The target was a ribbon-helix-helix domain-containing protein from Alphaproteobacteria.

Target sequence: MRTQRLLSRTVMPPLYHPPVKRSVEIAGHKTSISLEPVFWDMLRDAAEEEGVPINALVARIDAERIRADTPPGLASAIRVWLVTRT

Starting minibinder sequence: SREDVRKVREIIREFRRSGERYLEERRAAGRPIEDDEEYERLFLTYLAHAINEYRRLLRGLDRETKARLARELVEEFAEFLARERARRRAAS

Folding the sequences together gives this model.
């Protein structure tokens, strides 16, 4: 009989880490963005995959979010964009 | 194939259990999550970890299967959040 315990008895790492604030330049202005480390890592990876700097990718997400009927905040838009892009 | 899908589902459920344990630890420490924004961040953080952990496995699946697993993931975490909101209201 096969058990369904893929992660054995160890507890997975904590899912939550407090957001980390970093400055990103958008259209010549510094903007503070607070994201959990997992999202900073995903953002870096996405930028590398597209061959652009992180600030260029963030600027694109920012431009897309302000076109929505009810624009979310930039940090929220980034989180959603990252989890939905694949 | 079917074994890969089953494996992905098992792992997603284990991430859910990890989130439940984290919330229990918060409650035991007297620091429960208090607002919907924090619950949303927990949900999206959980999705991010699941995506990062199993990106390669998900990439090998066809479009319809990926869409089905994504819906299951969202449903699992929506149920998780609904349960935690109900518990918070009962405790207030």

However plausible, the structures and binding effects described here were computed, not measured.

## Variant 1

Phe15→Thr replaced a ring on binder helix 1 that rested against the target's loop residues Met12 and Leu15. The change was predicted to be neutral, so the starting design remained the current lead. Thr15 made no lasting contact, but the binder shifted and its Leu44 reached target Val83, perhaps offsetting the loss.

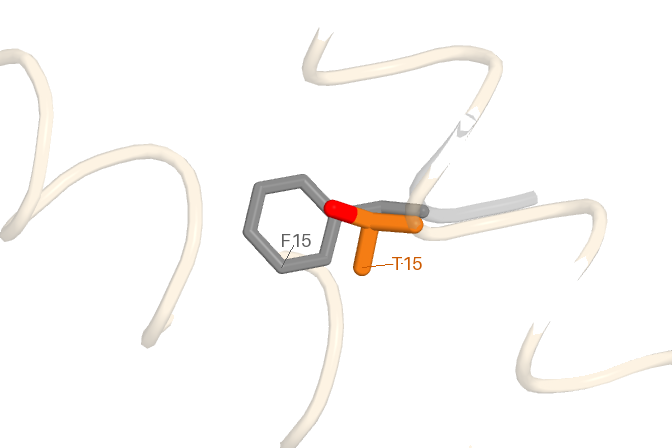
Phe15→Thr, with the old binder overlaid on the new pose, the old side chain gray and the new orange; target residues, blue in other close-ups, were too distant to draw. Only one of the repeated predictions is pictured each time, with dashes for its possible hydrogen bonds; the text counts only contacts that most of the models share.

## Variant 2

Lys66→Arg altered a residue on binder helix 3 with no regular target partner. Predicted binding was essentially unchanged, and the change was dropped. Arginine kept the same charge and likewise found no partner.

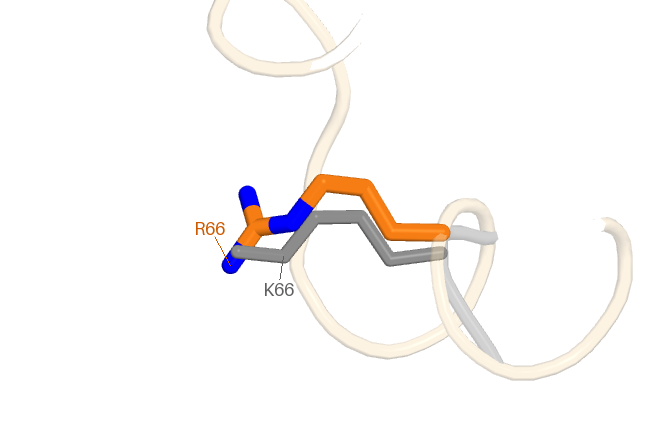
Lys66→Arg, with the old binder overlaid on the new pose and no target residue near enough to draw.

## Variant 3

Tyr22→Glu + Leu47→Ser removed a ring lying against target Tyr16 and a leucine that grazed target Val83. Predicted affinity rose, and this variant became the current lead. Glu22 only brushed target Leu15 and Tyr16, and Ser47 had no steady partner. However, the binder moved so that its Glu40 hydrogen-bonded to target Ser76 and its Ala70 met target Thr84. That repositioning may explain the gain, which could not be assigned to either change alone.

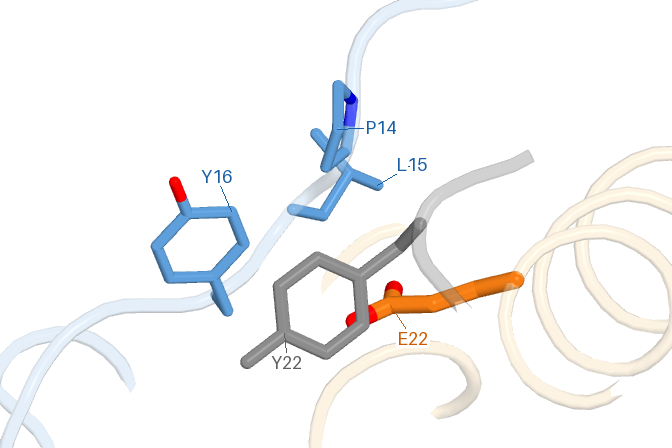
Tyr22→Glu beside target Pro14, Leu15 and Tyr16.

## Variant 4

Tyr46→Gly removed the side chain through which this position on binder helix 2 touched target Leu15. The change was computed to be strongly unfavorable. The binder could no longer be placed reliably on the target. Lost hydrophobic contact was a likely cause, and glycine's flexibility may also have loosened the helix.

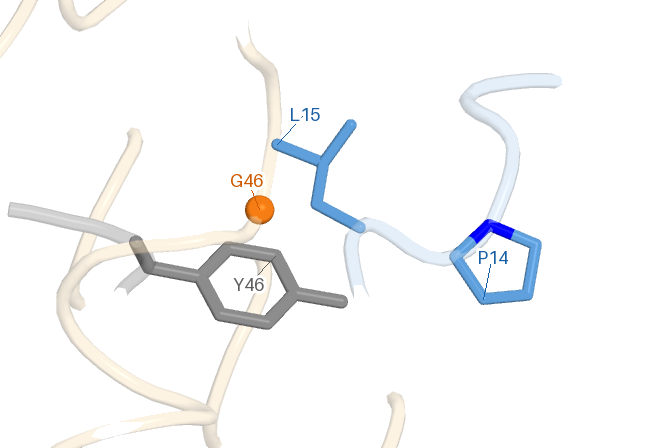
Tyr46→Gly, overlaid on the earlier pose, with target Pro14 and Leu15.

## Variant 5

Arg26→Phe put a ring at a binder position that had no consistent target contact. Predicted binding was weaker. Phe26 did reach target Tyr16, and binder His49 met target Pro13, but the shifted binder lost contact between its Ile11 and target Leu6. The rearrangement may have cost more than the new contacts returned.

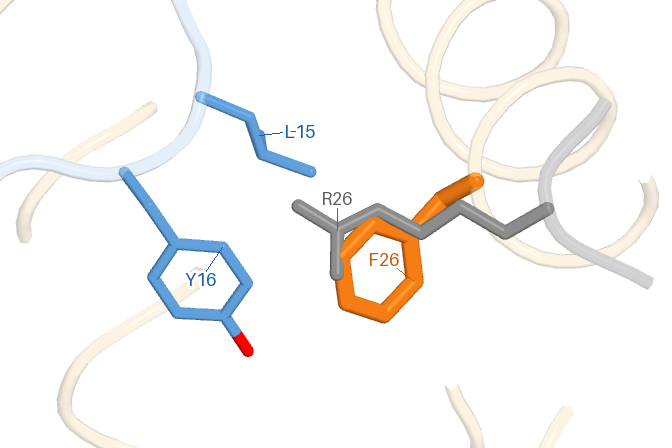
Arg26→Phe with target Leu15 and Tyr16, the old binder overlaid on the new pose.

## Variant 6

In Phe15→Ser + Ser18→Gly + Glu40→Asp, the binder's Phe15 had touched target Met12 and Leu15, its Ser18 had no regular partner, and its Glu40 had hydrogen-bonded to target Ser76. Predicted affinity fell. None of the replacements held a contact, and binder Ile11 and Ala70 lost theirs, although binder Leu44 and Ile51 gained target Val80 and Met42, respectively. Shortened reach at positions 15 and 40, or a glycine within the helix, could each have contributed.

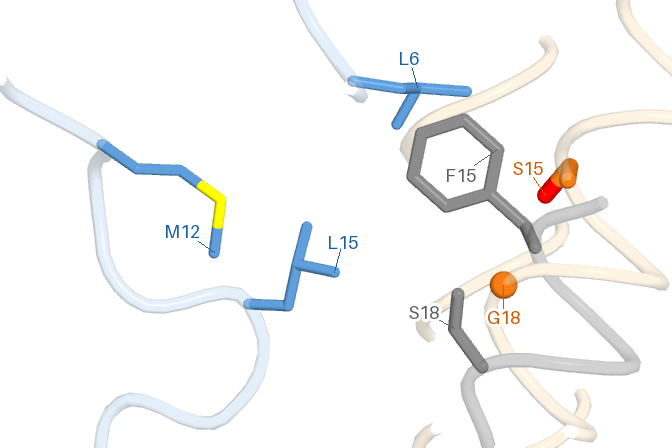
Phe15→Ser + Ser18→Gly near target Leu6, Met12 and Leu15.

## Variant 7

Phe15→Ser + Thr45→Leu + Arg56→Asn again removed the ring facing target Met12 and Leu15. Binder Thr45 had skimmed target Leu15, Glu36 and Phe39, while binder Arg56 was unengaged. The combination was predicted to be deleterious. In a shifted pose, Leu45 settled against target Glu36 and Phe39, and binder Leu44 reached target Val80, but binder positions 11 and 15 lost their contacts. Gains on helix 2 apparently did not cover the losses on helix 1.

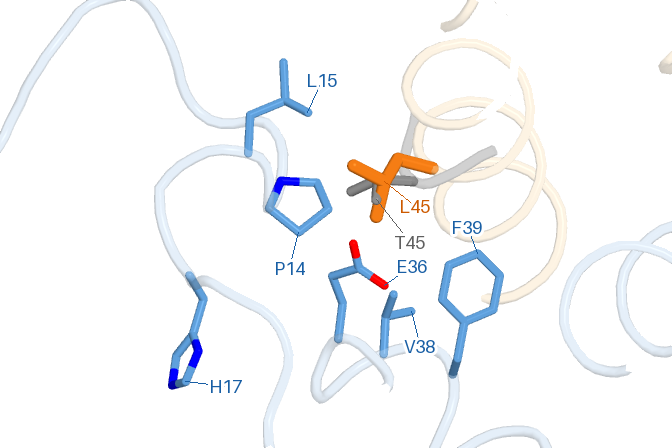
Thr45→Leu among target Pro14, Leu15, His17, Glu36, Val38 and Phe39.

## Variant 8

Glu14→Gln + Leu44→Ile + Leu73→Phe changed binder residues that, respectively, grazed target Leu6, leaned on target Arg79 and brushed target Val83. Predicted binding was much weaker. No dependable arrangement emerged, so contacts could not explain why. Isoleucine's branching near the backbone or phenylalanine's bulk might have spoiled the fit.

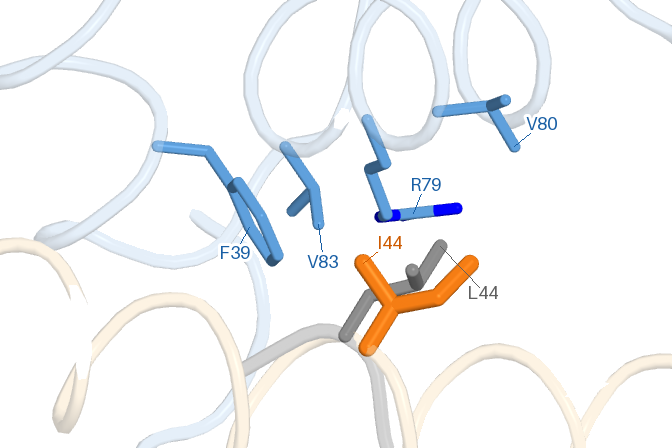
Leu44→Ile with target Phe39, Arg79, Val80 and Val83.

## Variant 9

Ile11→Leu + Arg41→Gln altered the binder's contact with target Leu6 and replaced an arginine that formed a salt bridge with target Glu36 while lying against the like-charged target Arg79. Predicted affinity fell sharply, and the binder's position became uncertain. Neutral glutamine cannot form a salt bridge, a loss that may have outweighed any relief from repulsion, though Leu11 could also have mattered.

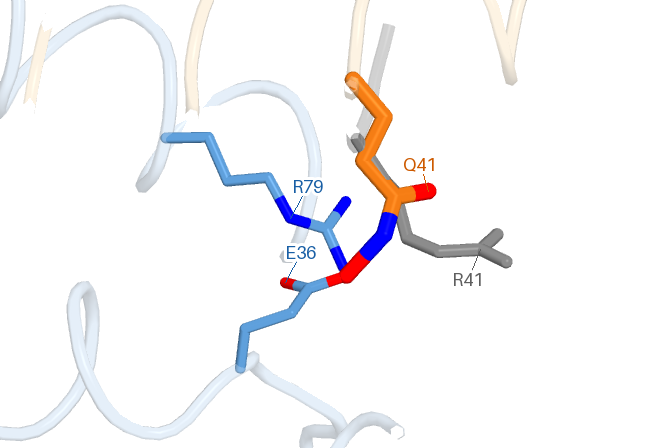
Arg41→Gln with target Glu36 and Arg79.

## Variant 10

Glu40→Leu + Tyr46→Gln + Arg56→Lys replaced the binder's partners for target Ser76 and Leu15, along with an unengaged arginine. This was computed to be highly unfavorable, and no trustworthy complex resulted. Leucine's side chain cannot hydrogen-bond and glutamine lacks tyrosine's broad ring, so either was a plausible cause.

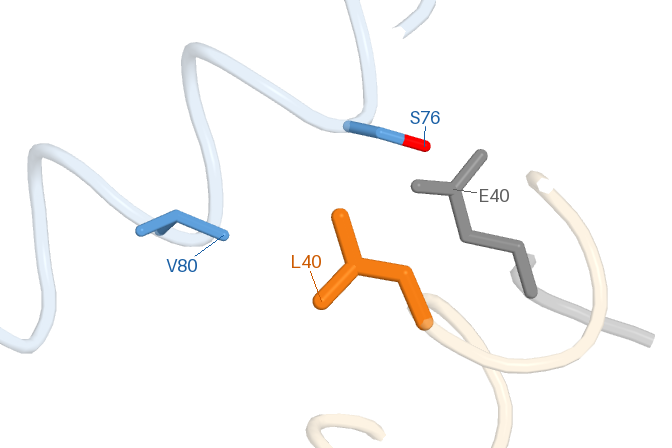
Glu40→Leu with target Ser76 and Val80.

## Variant 11

Phe15→Leu + Arg17→Glu + Ala67→Gln changed the binder's ring against target Met12 and Leu15, an arginine without a steady partner, and an alanine just touching target Thr86. Predicted binding weakened. The binder's placement was unresolved, leaving the cause unclear, especially as losing Phe15 alone had been tolerated in the starting design.

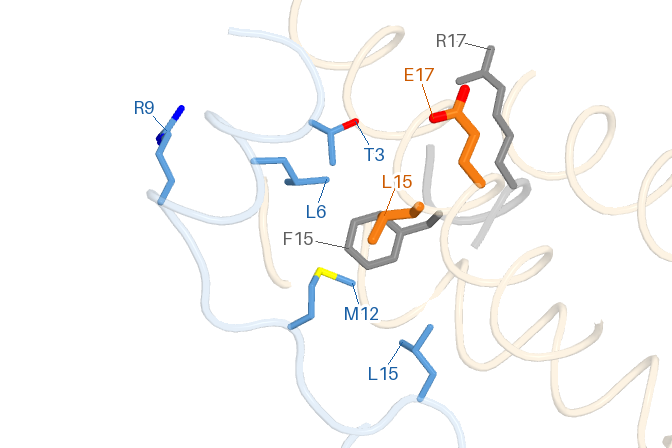
Phe15→Leu + Arg17→Glu near target Thr3, Leu6, Arg9, Met12 and Leu15.

## Variant 12

In Leu44→Lys + Asn52→Tyr + Arg55→Tyr, binder Leu44 had rested on target Arg79, binder Asn52 had skimmed target Val38 and Met42, and binder Arg55 had no stable contact in the current lead. The set was predicted to be severely deleterious, with no well-defined binding mode. Lysine may have repelled target Arg79, or the tyrosines may have crowded the interface.

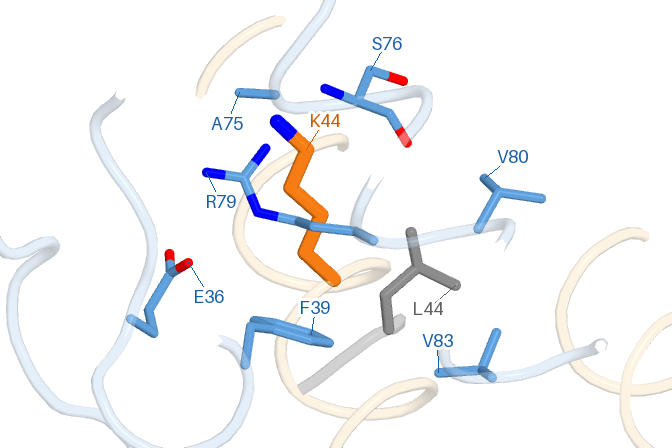
Leu44→Lys, overlaid on the earlier pose, with target Glu36, Phe39, Ala75, Ser76, Arg79, Val80 and Val83.

## Variant 13

Arg21→Gln + Arg41→Gln neutralized an unengaged binder arginine and the one paired with target Glu36. Predicted affinity dropped steeply, and the binder found no reliable position. Both variants containing Gln41 thus fared very poorly, suggesting that the salt bridge mattered, although that change was never tested alone.

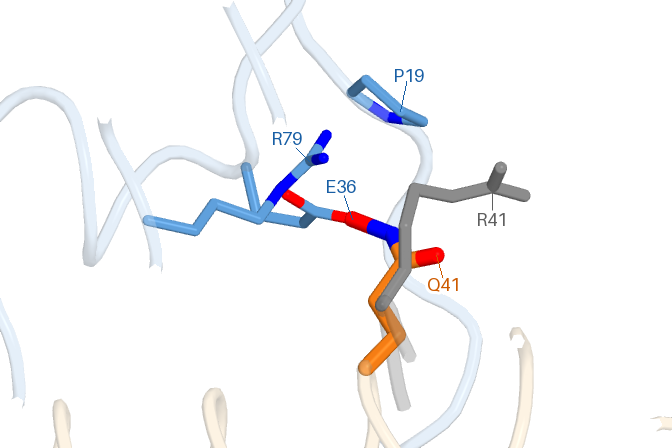
Arg41→Gln with target Pro19, Glu36 and Arg79.

## Variant 14

Arg21→Gln + Ala70→Gly changed the same unengaged arginine and removed the binder's methyl group against target Thr84. The pair was computed to be unfavorable. Gly70 only grazed target Thr86, while a shift brought binder Leu44 to target Val80 and binder Ile51 to target Met42. Poorer packing or a less stable helix 3 could explain the result, though Gln21 could not be excluded.

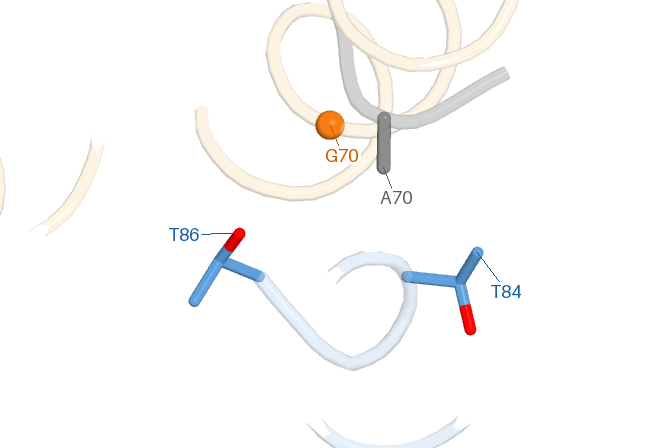
Ala70→Gly with target Thr84 and Thr86.

## Variant 15

Glu14→Lys + Phe15→Arg + Arg55→Gly replaced a binder glutamate brushing target Leu6, the ring against target Met12 and Leu15, and an unpartnered arginine. Predicted binding was far weaker, and the complex was poorly defined. Positive charges probably suited those hydrophobic target residues badly, and glycine may have destabilized helix 2.

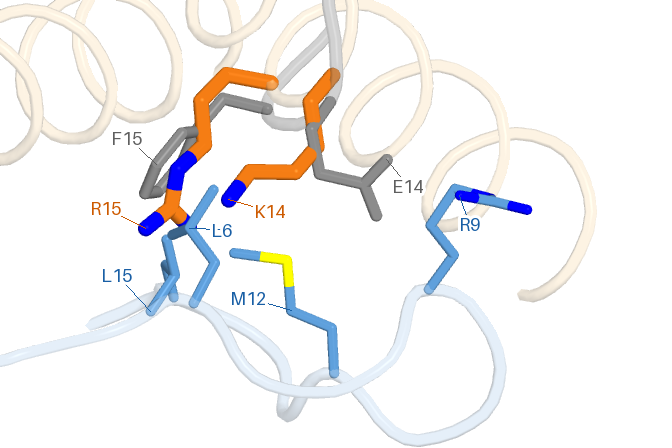
Glu14→Lys + Phe15→Arg, overlaid on the earlier pose, with target Leu6, Arg9, Met12 and Leu15.

## Variant 16

Tyr46→Ser exchanged the binder's ring against target Leu15 for a small polar side chain. Predicted affinity fell, though less than with glycine. Again the binder could not be placed with certainty. Together, these single changes suggested that the large side chain itself mattered, with glycine adding a backbone penalty.

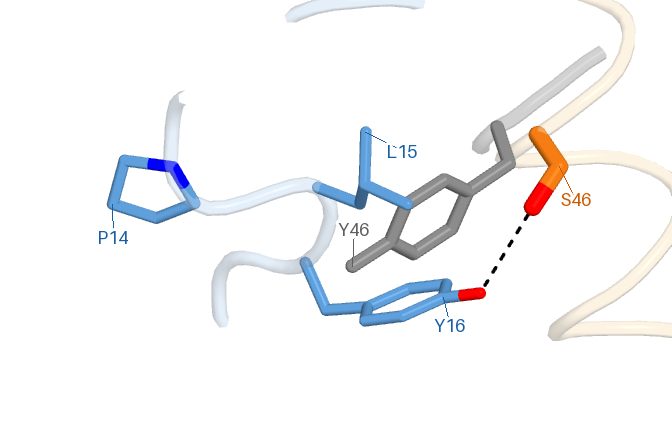
Tyr46→Ser with target Pro14, Leu15 and Tyr16.

## Variant 17

Leu42→Phe enlarged a residue on binder helix 2 that had no persistent target contact. Predicted binding was much stronger, and this variant replaced variant 3 as the current lead. Phe42 lay against target Tyr16. As the binder shifted, its Arg21 met target Val11, and its Glu22 touched target Pro14 and hydrogen-bonded to the backbone of target Leu15. Binder Ile11 and Ala70 lost their contacts.

Aromatic packing probably helped, but Phe26 had reached the same tyrosine without benefit. The position presenting the ring, and the resulting fit along the target loop, therefore seemed to matter.

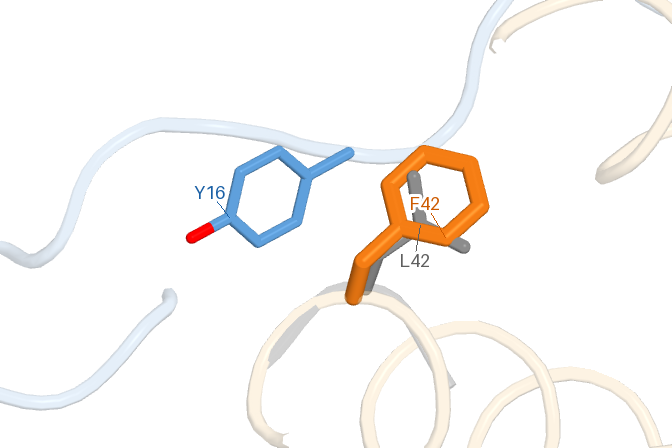
Leu42→Phe with target Tyr16.

## Variant 18

Lys7→Glu + Ile51→Arg + Leu81→Met changed binder residues of which only Ile51 had a steady partner, target Val83. The combination was predicted to be beneficial and became the current lead. Arg51 lay along target Val83 and Arg85 and hydrogen-bonded to the backbone of target Leu82, Val83 and Arg85. Binder Lys66, Ala70 and Leu73 gained contacts with target Thr86, Thr84 and Val83, respectively. Glu7 merely brushed target Arg5, and Met81 stayed unengaged.

Arginine suits the exposed carbonyls at a helix's C-terminal end, which plausibly outweighed repulsion from target Arg85, although its contribution was not isolated.

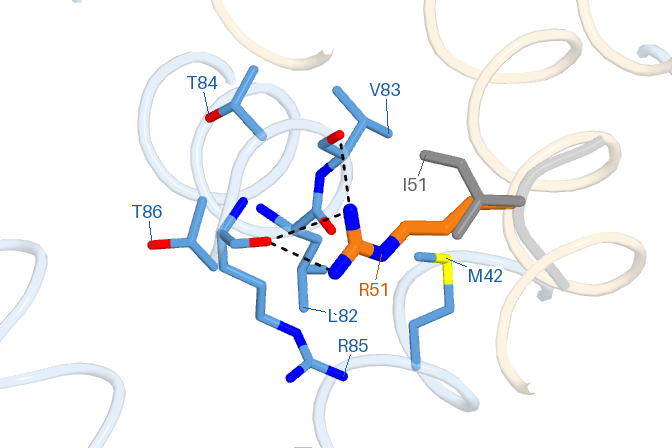
Ile51→Arg with target Met42, Leu82, Val83, Thr84, Arg85 and Thr86.

## The final design

Variant 18 was the best overall, with far stronger predicted binding than the start. It carried Lys7→Glu + Tyr22→Glu + Leu42→Phe + Leu47→Ser + Ile51→Arg + Leu81→Met.

Final sequence: SREDVREVREIIREFRRSGERELEERRAAGRPIEDDEEYERFFLTYSAHARNEYRRLLRGLDRETKARLARELVEEFAEFMARERARRRAAS

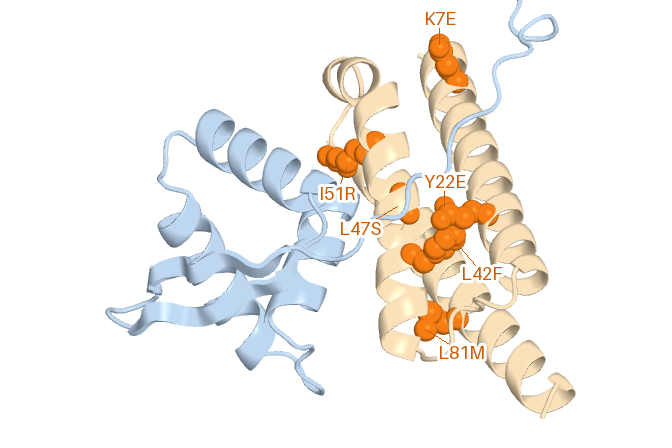
The final complex, with the target pale blue, the binder pale orange and side chains differing from the start as orange spheres.

## What the predictions favored

Binder helix 2 carried most of the modelled interface. The clearest evidence, from single changes, favored aromatic side chains facing the target's loop: Phe42 against target Tyr16 and Tyr46 against target Leu15. Binder Phe15 and Glu22 added hydrophobic contact and backbone hydrogen bonding along that loop, though Phe15 was dispensable in the starting design.

Combined changes gave more tentative support for binder Arg41 pairing with target Glu36, binder Glu40 reaching target Ser76, binder Leu44 lying against target Phe39 and Arg79, and binder Arg51 capping the target's last helix. Binder Ala48 and His49, never varied, covered the hydrophobic surface around target Val38, and binder Arg55 ended in salt bridges with target Asp45 and Glu49.

The predictions disfavored small residues at binder position 46 and phenylalanine at 26. They also disfavored combinations that neutralized position 41 or put positive charge at 15 or 44, and every variant that introduced glycine into a helix.